The starting design was a nanobody (VHH) directed at a DinB superfamily protein from Bacillales.

Target sequence: MIHNVEEFAQFLDGLRKRTMKYVKVVPNSILEWKPAEDKFSTGDILRHLASSELMFLSVFEHGKWSYPGHESSKGDNIEEIIPYMEACHTRLMDGLLTLGNDLLEKKVPTLHGHEVSSWRIMMALTEHEIHHRGQLSTYLQMNGIEPPQIFGLKIEQVER

Starting nanobody: DVQLVESGGGLVQAGGSLGLSCAASGTKSGFNGMGWYRQAPGKQREMVATSVLGGNTKYADSAKGRFTISRDNAKNTVYLQMNSLKPEDTAVYYCNYIQLPSIDDVSFYWGQGTQVTVSS

Predicted structure:
């Protein structure tokens, strides 16, 4: 369970910094690429990571699940997508720090209508970031781009 | 509808200082962010510094300790003070304005850019 919003915000910012290492190597040429017709494109993943931060903030601030979408109007090239991601992330950080520790036990609805303490939704936010970052890593590899090291170690370097 | 006017670029020797400004007009009320990005020839545009309404700031690692972003909210103007300039800071610097008056009303704007050239 999360006991301190300021520590959580620092942790989340660290997660996003790792994600941005992948984002920085995404070329414009793969933004519309998708592995199948019904899947997110590379650009959709990036815009979704940004828009989802506003969605989670709406839950924390207002108890409402409201998703802005991930259409190309939220950036149809990397030069537009990155500022959108930075703005959404900064707004989330400011919102968390403004709400402070009183947020942690505030009851908010899940997507299924159950009431939970907000710290559980904060945990879901971190899982969401990591999930899509892993997806992005796979998309890069499928397009012949080696994802940068974000942990400083590959598993092959660890002794069996 | 939003217009950005950048100024303050120019030629400066290594170790020198330069101040950039960007004024936004035609803006809406609500949450917004302003920032500076730069693009050197043959490179992707990269974030240098950002500031949001309410004073939170973020810097690229290459800018920390040398550059300072500040805002005048009454004038909707953002500034970038660049100190200890290096030849690798040579780039076109772009002002960015992001407007988030509501969760569903998101828009972003770019200035036309101002050249900064740092000679050795």
């Amino acid at each position: 369970m999360i006991h301190n919003v300021e520590e959580f915000a620092q942790f989340l910012d660290g997660l996003r910094k790792r994600t941005m290492k992948y984002v920085k190597v995404v070329p414009n040429s793969i933004l519309e690429w998708k592995p199948a017709e019904d899947k997110f494109s590379t650009g959709d993943i990036l815009r979704h990571l940004a828009s989802s931060e506003l969605m989670f903030l709406s839950v924390f601030e207002h108890g409402k699940w409201s998703y802005p979408g991930h259409e190309s109007s939220k950036g149809d090239n990397i030069e537009e997508i990155i500022p959108y991601m930075e703005a959404c992330h900064t707004r989330l950080m400011d919102g968390l720090l403004t709400l402070g520790n009183d947020l942690l036990e505030k009851k908010v609805p899940t997507l299924h209508g159950h009431e939970v303490s907000s710290w559980r939704i904060m945990m879901a936010l971190t899982e969401h970031e990591i999930h899509h970052r892993g997806q992005l890593s796979t998309y890069l590899q499928m397009n012949g781009i080696e994802p940068p090291q974000i942990f400083g170690l590959k598993i092959e370097q660890v002794e069996r | 509808d939003v217009q950005l006017v950048e100024s303050g670029g120019g030629l400066v020797q290594a170790g020198g200082s330069l101040g950039l400004s960007c004024a936004a007009s035609g803006t809406k009320s609500g949450f917004n962010g302003m920032g500076w990005y730069r693009q050197a020839p043959g490179k992707q545009r990269e974030m240098v510094a950002t500031s949001v309404l309410g004073g939170n700031t973020k810097y690229a690692d290459s800018a920390k300790g040398r550059f300072t972003i500040s805002r005048d909210n009454a004038k909707n103007t953002v500034y970038l003070q660049m100190n200890s300039l290096k030849p690798e800071d040579t780039a076109v610097y772009y002002c960015n304005y992001i407007q988030l008056p509501s969760i569903d009303d998101v828009s972003f704007y770019w200035g036309q850019g101002t050249q900064v050239t740092v000679s050795s």

All structures were predicted, and every effect reflects a computed interface score, not a measurement. Residues are numbered sequentially along each chain, not by an antibody scheme.

The nanobody lay along the target helix spanning I78 to D94. Its Y37, N96, I98 and W110 gathered around target P83, while F31 and V52 met target R91 and T90, and K58 formed a salt bridge with target E86. CDR3 also reached the target loop containing K74 and G75.

## Mutant 1: L100D/F108L

In CDR3, L100 had grazed target L54, A87, C88 and R91, and F108 had rested against target K74, G75 and E80. Predicted binding was reduced, leaving the starting design as the incumbent. The mutant had no reliable pose; a charge near nonpolar surface or the missing ring could have been responsible.

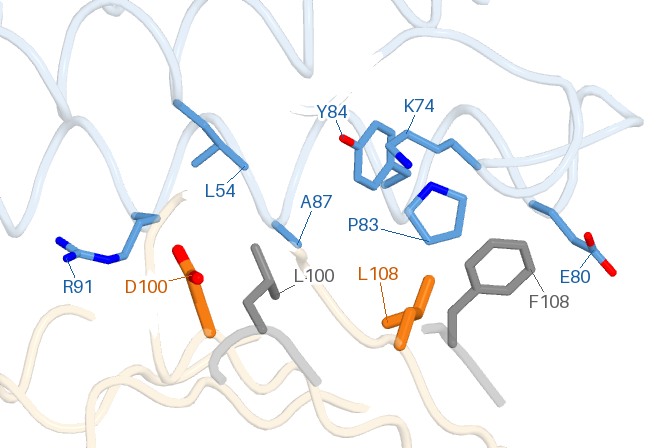
F108L and L100D near target K74, Y84 and A87, with old side chains gray, new ones orange and target residues blue. Dashes in these pictures mark polar contacts in a single prediction; the discussion ignores those that don't recur across predictions.

## Mutant 2: N96D/I103Y

N96 had touched target P83, and I103 had contacted target L54, S66 and P68. The pair was computed to be unfavorable and was dropped. With the binding mode uncertain, contacts could not explain the loss.

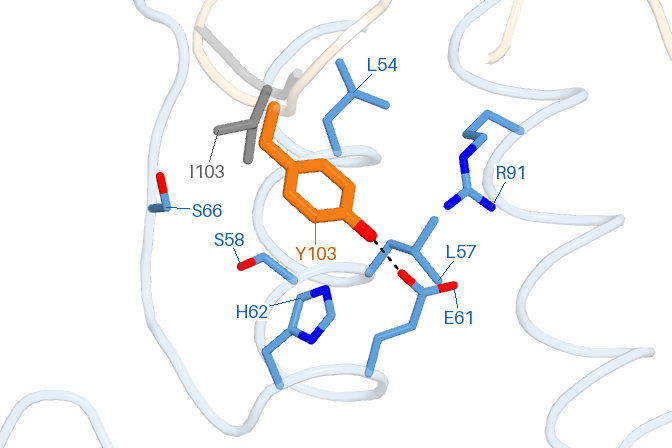
I103Y with target L54, L57, H62 and S66.

## Mutant 3: I98G

I98 in CDR3 had covered target P83 and A87. Glycine was inferior by the score and was not kept. No dependable pose emerged, but removing the side chain probably left this nonpolar patch uncovered.

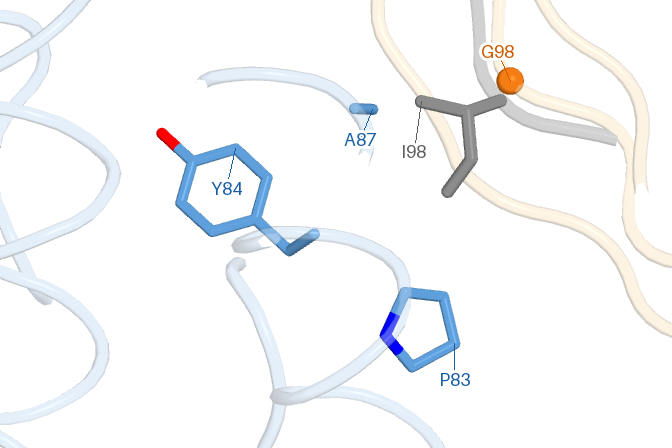
I98G laid onto the earlier pose, beside target P83, Y84 and A87.

## Mutant 4: G33T/D104R

G33 in CDR1 had made no steady contact, and D104 in CDR3 had brushed target S66, Y67 and P68. Predicted binding improved, and this mutant became the incumbent. T33 just reached target A87, while R104 kept the light contacts and added target K74. Filling space by the helix or removing a negative charge may have helped, although the new contacts were too faint to settle this.

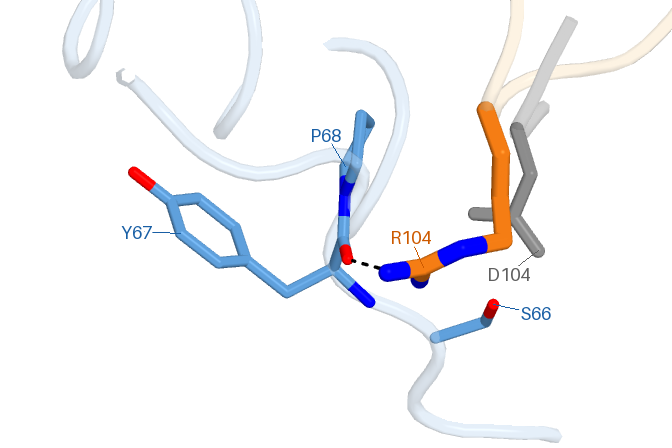
D104R beside target S66, Y67 and P68.

## Mutant 5: F31Q/F108N

F31 had lain against target R91, and F108 against target K74, E80 and Y84. Exchanging both rings for amides was predicted to diminish binding sharply, so the incumbent stood. The mutant could not be placed with confidence, plausibly because it lost broad packing surfaces at two separate sites.

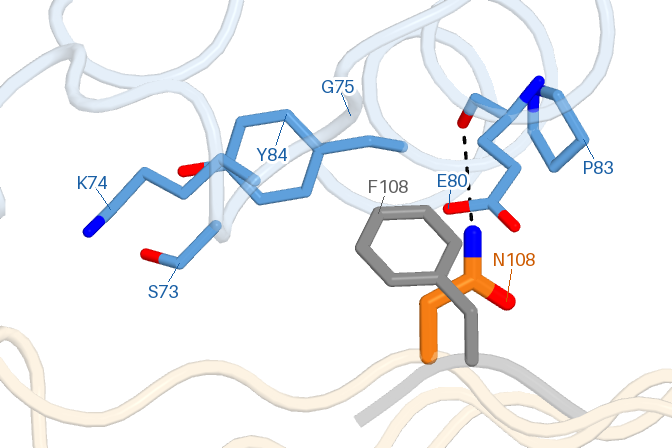
F108N among target K74, G75, E80 and Y84.

## Mutant 6: F31Y

This mutation added a hydroxyl to the ring resting on target R91. It was expected to reduce affinity and was discarded. Y31 still met R91 and formed hydrogen bonds to that residue's backbone and to target D94, while binder V106 lost target K74. The new bonds may not have repaid the cost of stripping water from the hydroxyl.

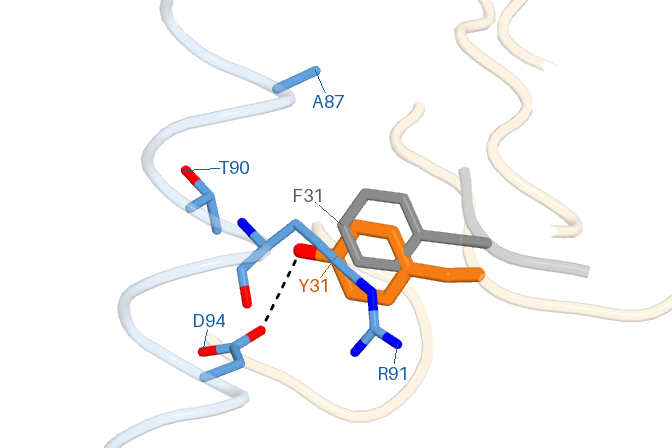
F31Y with target A87, T90, R91 and D94.

## Mutant 7: I98V

The side chain over target P83 and A87 was shortened by one carbon. Valine was superior by the score and was carried forward. It kept both contacts, while binder F31 gained target T90 and binder L100 settled on target A87. Given the glycine result, this site seemed to need a nonpolar side chain compact enough to let its neighbors approach.

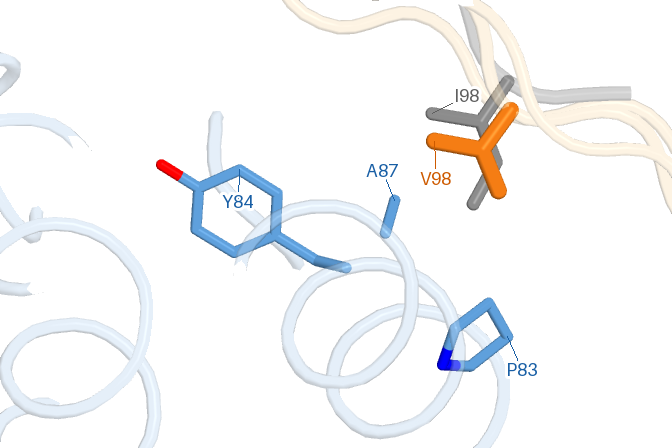
I98V over target P83, Y84 and A87.

## Mutant 8: V52I/G54S

In CDR2, V52 had touched target T90, whereas G54 had no consistent partner. The pair was predicted to boost binding and joined the incumbent. I52 spanned target T90 and D94, S54 hydrogen-bonded to D94, and binder D61 formed a salt bridge with target K17. Better coverage of this end of the helix was a likely cause, though neither mutation was tested alone.

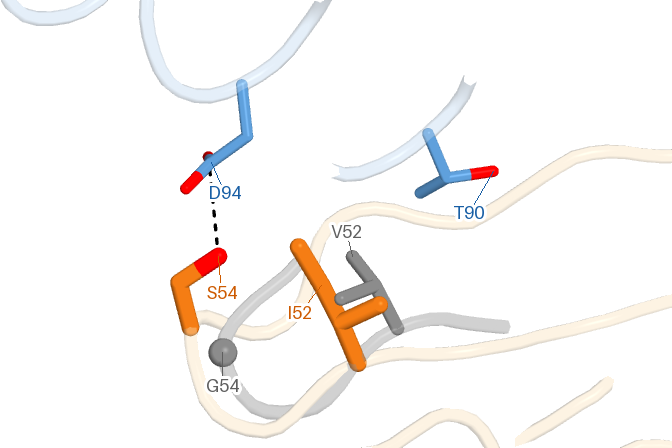
V52I and G54S beside target T90 and D94.

## Mutant 9: S54K/N96R

S54 had bonded to target D94, and N96 had sat against target P83. The two long, cationic replacements were computed to be strongly unfavorable and were rejected. No trustworthy pose resulted; arginine may have been too bulky for the cluster around P83.

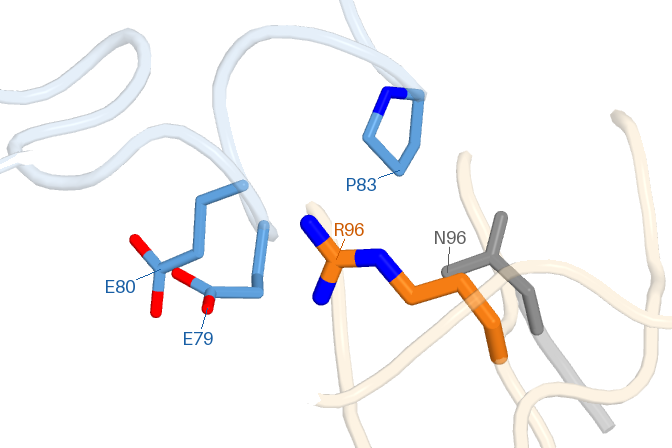
N96R near target E79, E80 and P83.

## Mutant 10: T33Y/R104Y

T33 had contacted target A87, and R104 had made hydrogen bonds with target S66, Y67 and K74. Predicted binding was essentially unchanged, and the incumbent stayed. Y33 reached target E86 and A87, while Y104 met target P68 and kept its backbone bond to K74. Binder L100 lost target Y84 and A87, so gains and losses may have canceled.

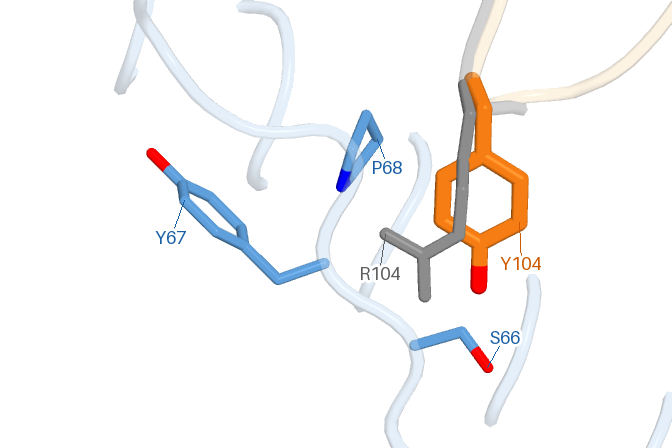
R104Y beside target S66, Y67 and P68.

## Mutant 11: N96L/F108G

N96 had adjoined target P83, and F108 had nestled among target K74, G75, E80 and Y84. The mutant was far inferior by the score and was set aside. L96 still touched P83, but G108 made no stable contact, and binder S54 and N56 lost their bonds to target D94. Loss of the ring was a plausible cause, though it was not isolated.

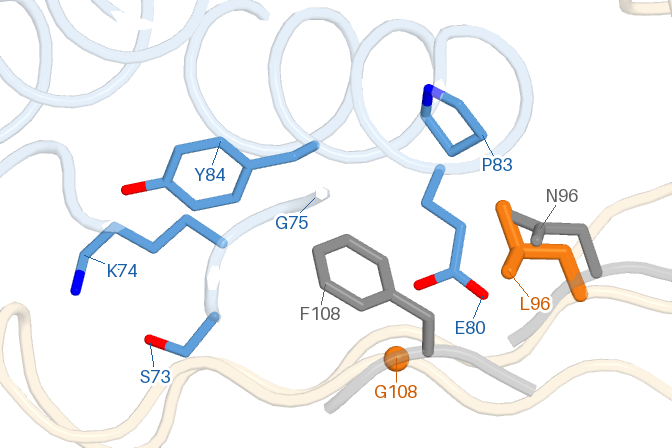
F108G and N96L with target K74, E80, P83 and Y84.

## Mutant 12: T33V/I103D

T33 had rested on target A87, and I103 on target S66 and P68. Together the mutations were expected to enhance affinity, and both were retained. V33 covered target A87 and T90, while D103 had no steady partner. Binder L100 gained target C88 and R91, although binder S54 and R104 lost hydrogen bonds. Closer packing on the helix may have outweighed those losses.

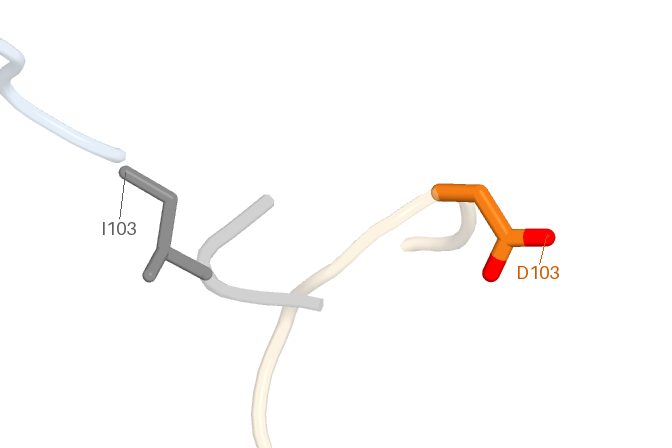
I103D, with the old binder laid onto the new pose and no target residue close enough to draw.

## Mutant 13: L100P/F108S

L100 had lain across target Y84, A87, C88 and R91, and F108 across target K74, G75, E80 and Y84. Predicted binding was greatly reduced, and neither mutation was kept. P100 retained only A87, and S108 hydrogen-bonded to E80. That bond was apparently a poor substitute for two large nonpolar side chains.

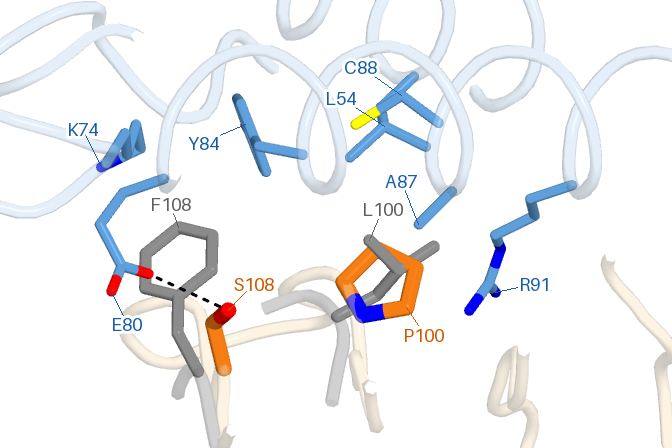
L100P and F108S with target K74, E80, Y84, A87 and R91.

## Mutant 14: L53S

L53 in CDR2 had no persistent contact with the target. Serine was computed to be highly unfavorable, so leucine remained. S53 likewise had no steady partner, leaving the loss unexplained by direct contacts. Binder P101 lost target L54 and Y84, suggesting that leucine might support the binding loops.

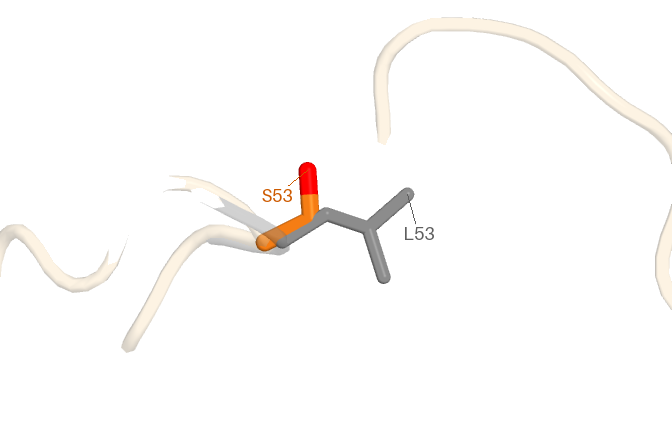
L53S, with no target residue near enough to draw.

## Mutant 15: K28I/F31Y

In CDR1, K28 had lacked a regular partner, and F31 had touched target T90 and R91. The mutant was about equal by the score and was not adopted. I28 stayed unengaged and Y31 kept only R91, while binder M47 and T50 gained target E86 and T90. F31Y alone had been unfavorable, so K28I or the intervening mutations may have offset its cost.

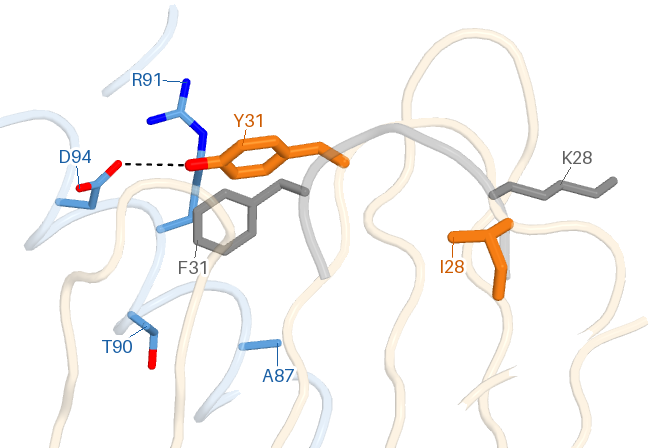
F31Y and K28I with target A87, T90, R91 and D94.

## Mutant 16: I52T/L53S

I52 had spanned target T90 and D94, next to the unengaged L53. The pair was predicted to diminish binding severely, and the incumbent held. T52 kept only T90, S53 found no partner, and binder P101 again lost target Y84. L53S alone had caused a large drop, so the contribution of I52T remained unclear.

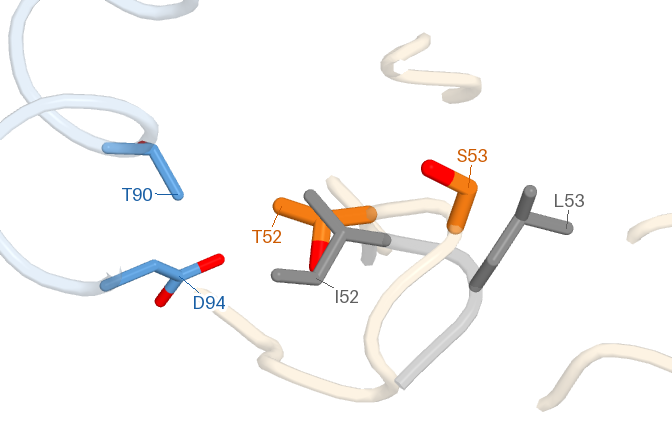
I52T and L53S near target T90 and D94.

## Final design

Mutant 12 was the best overall and far superior to the start by the score. It carried G33V/V52I/G54S/I98V/I103D/D104R and had a confidently predicted interface.

Final nanobody: DVQLVESGGGLVQAGGSLGLSCAASGTKSGFNVMGWYRQAPGKQREMVATSILSGNTKYADSAKGRFTISRDNAKNTVYLQMNSLKPEDTAVYYCNYVQLPSDRDVSFYWGQGTQVTVSS

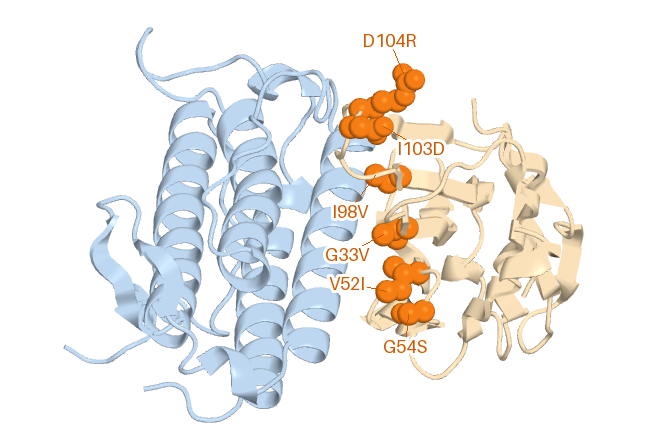
The final complex, with the target pale blue, the binder pale orange and side chains that differ from the start as orange spheres.

The predictions favored close nonpolar packing along the target helix from P83 to D94. On the binder, that meant valine at 33 and 98, isoleucine at 52, phenylalanine at 31 and leucine at 100, with Y37, N96 and W110 around target P83. Binder F108 bridged the helix and the target's K74 loop. Polar support came from binder K58, N56 and D105, paired with target E86, D94 and K74, respectively.

The predictions disfavored glycine at binder position 98 and serine at 53, even though L53 made no steady target contact. Every mutant altering N96, L100 or F108 also fared worse, although each carried a second mutation. Overall, the modelled interface tolerated losing peripheral hydrogen bonds better than giving up nonpolar packing to gain new ones.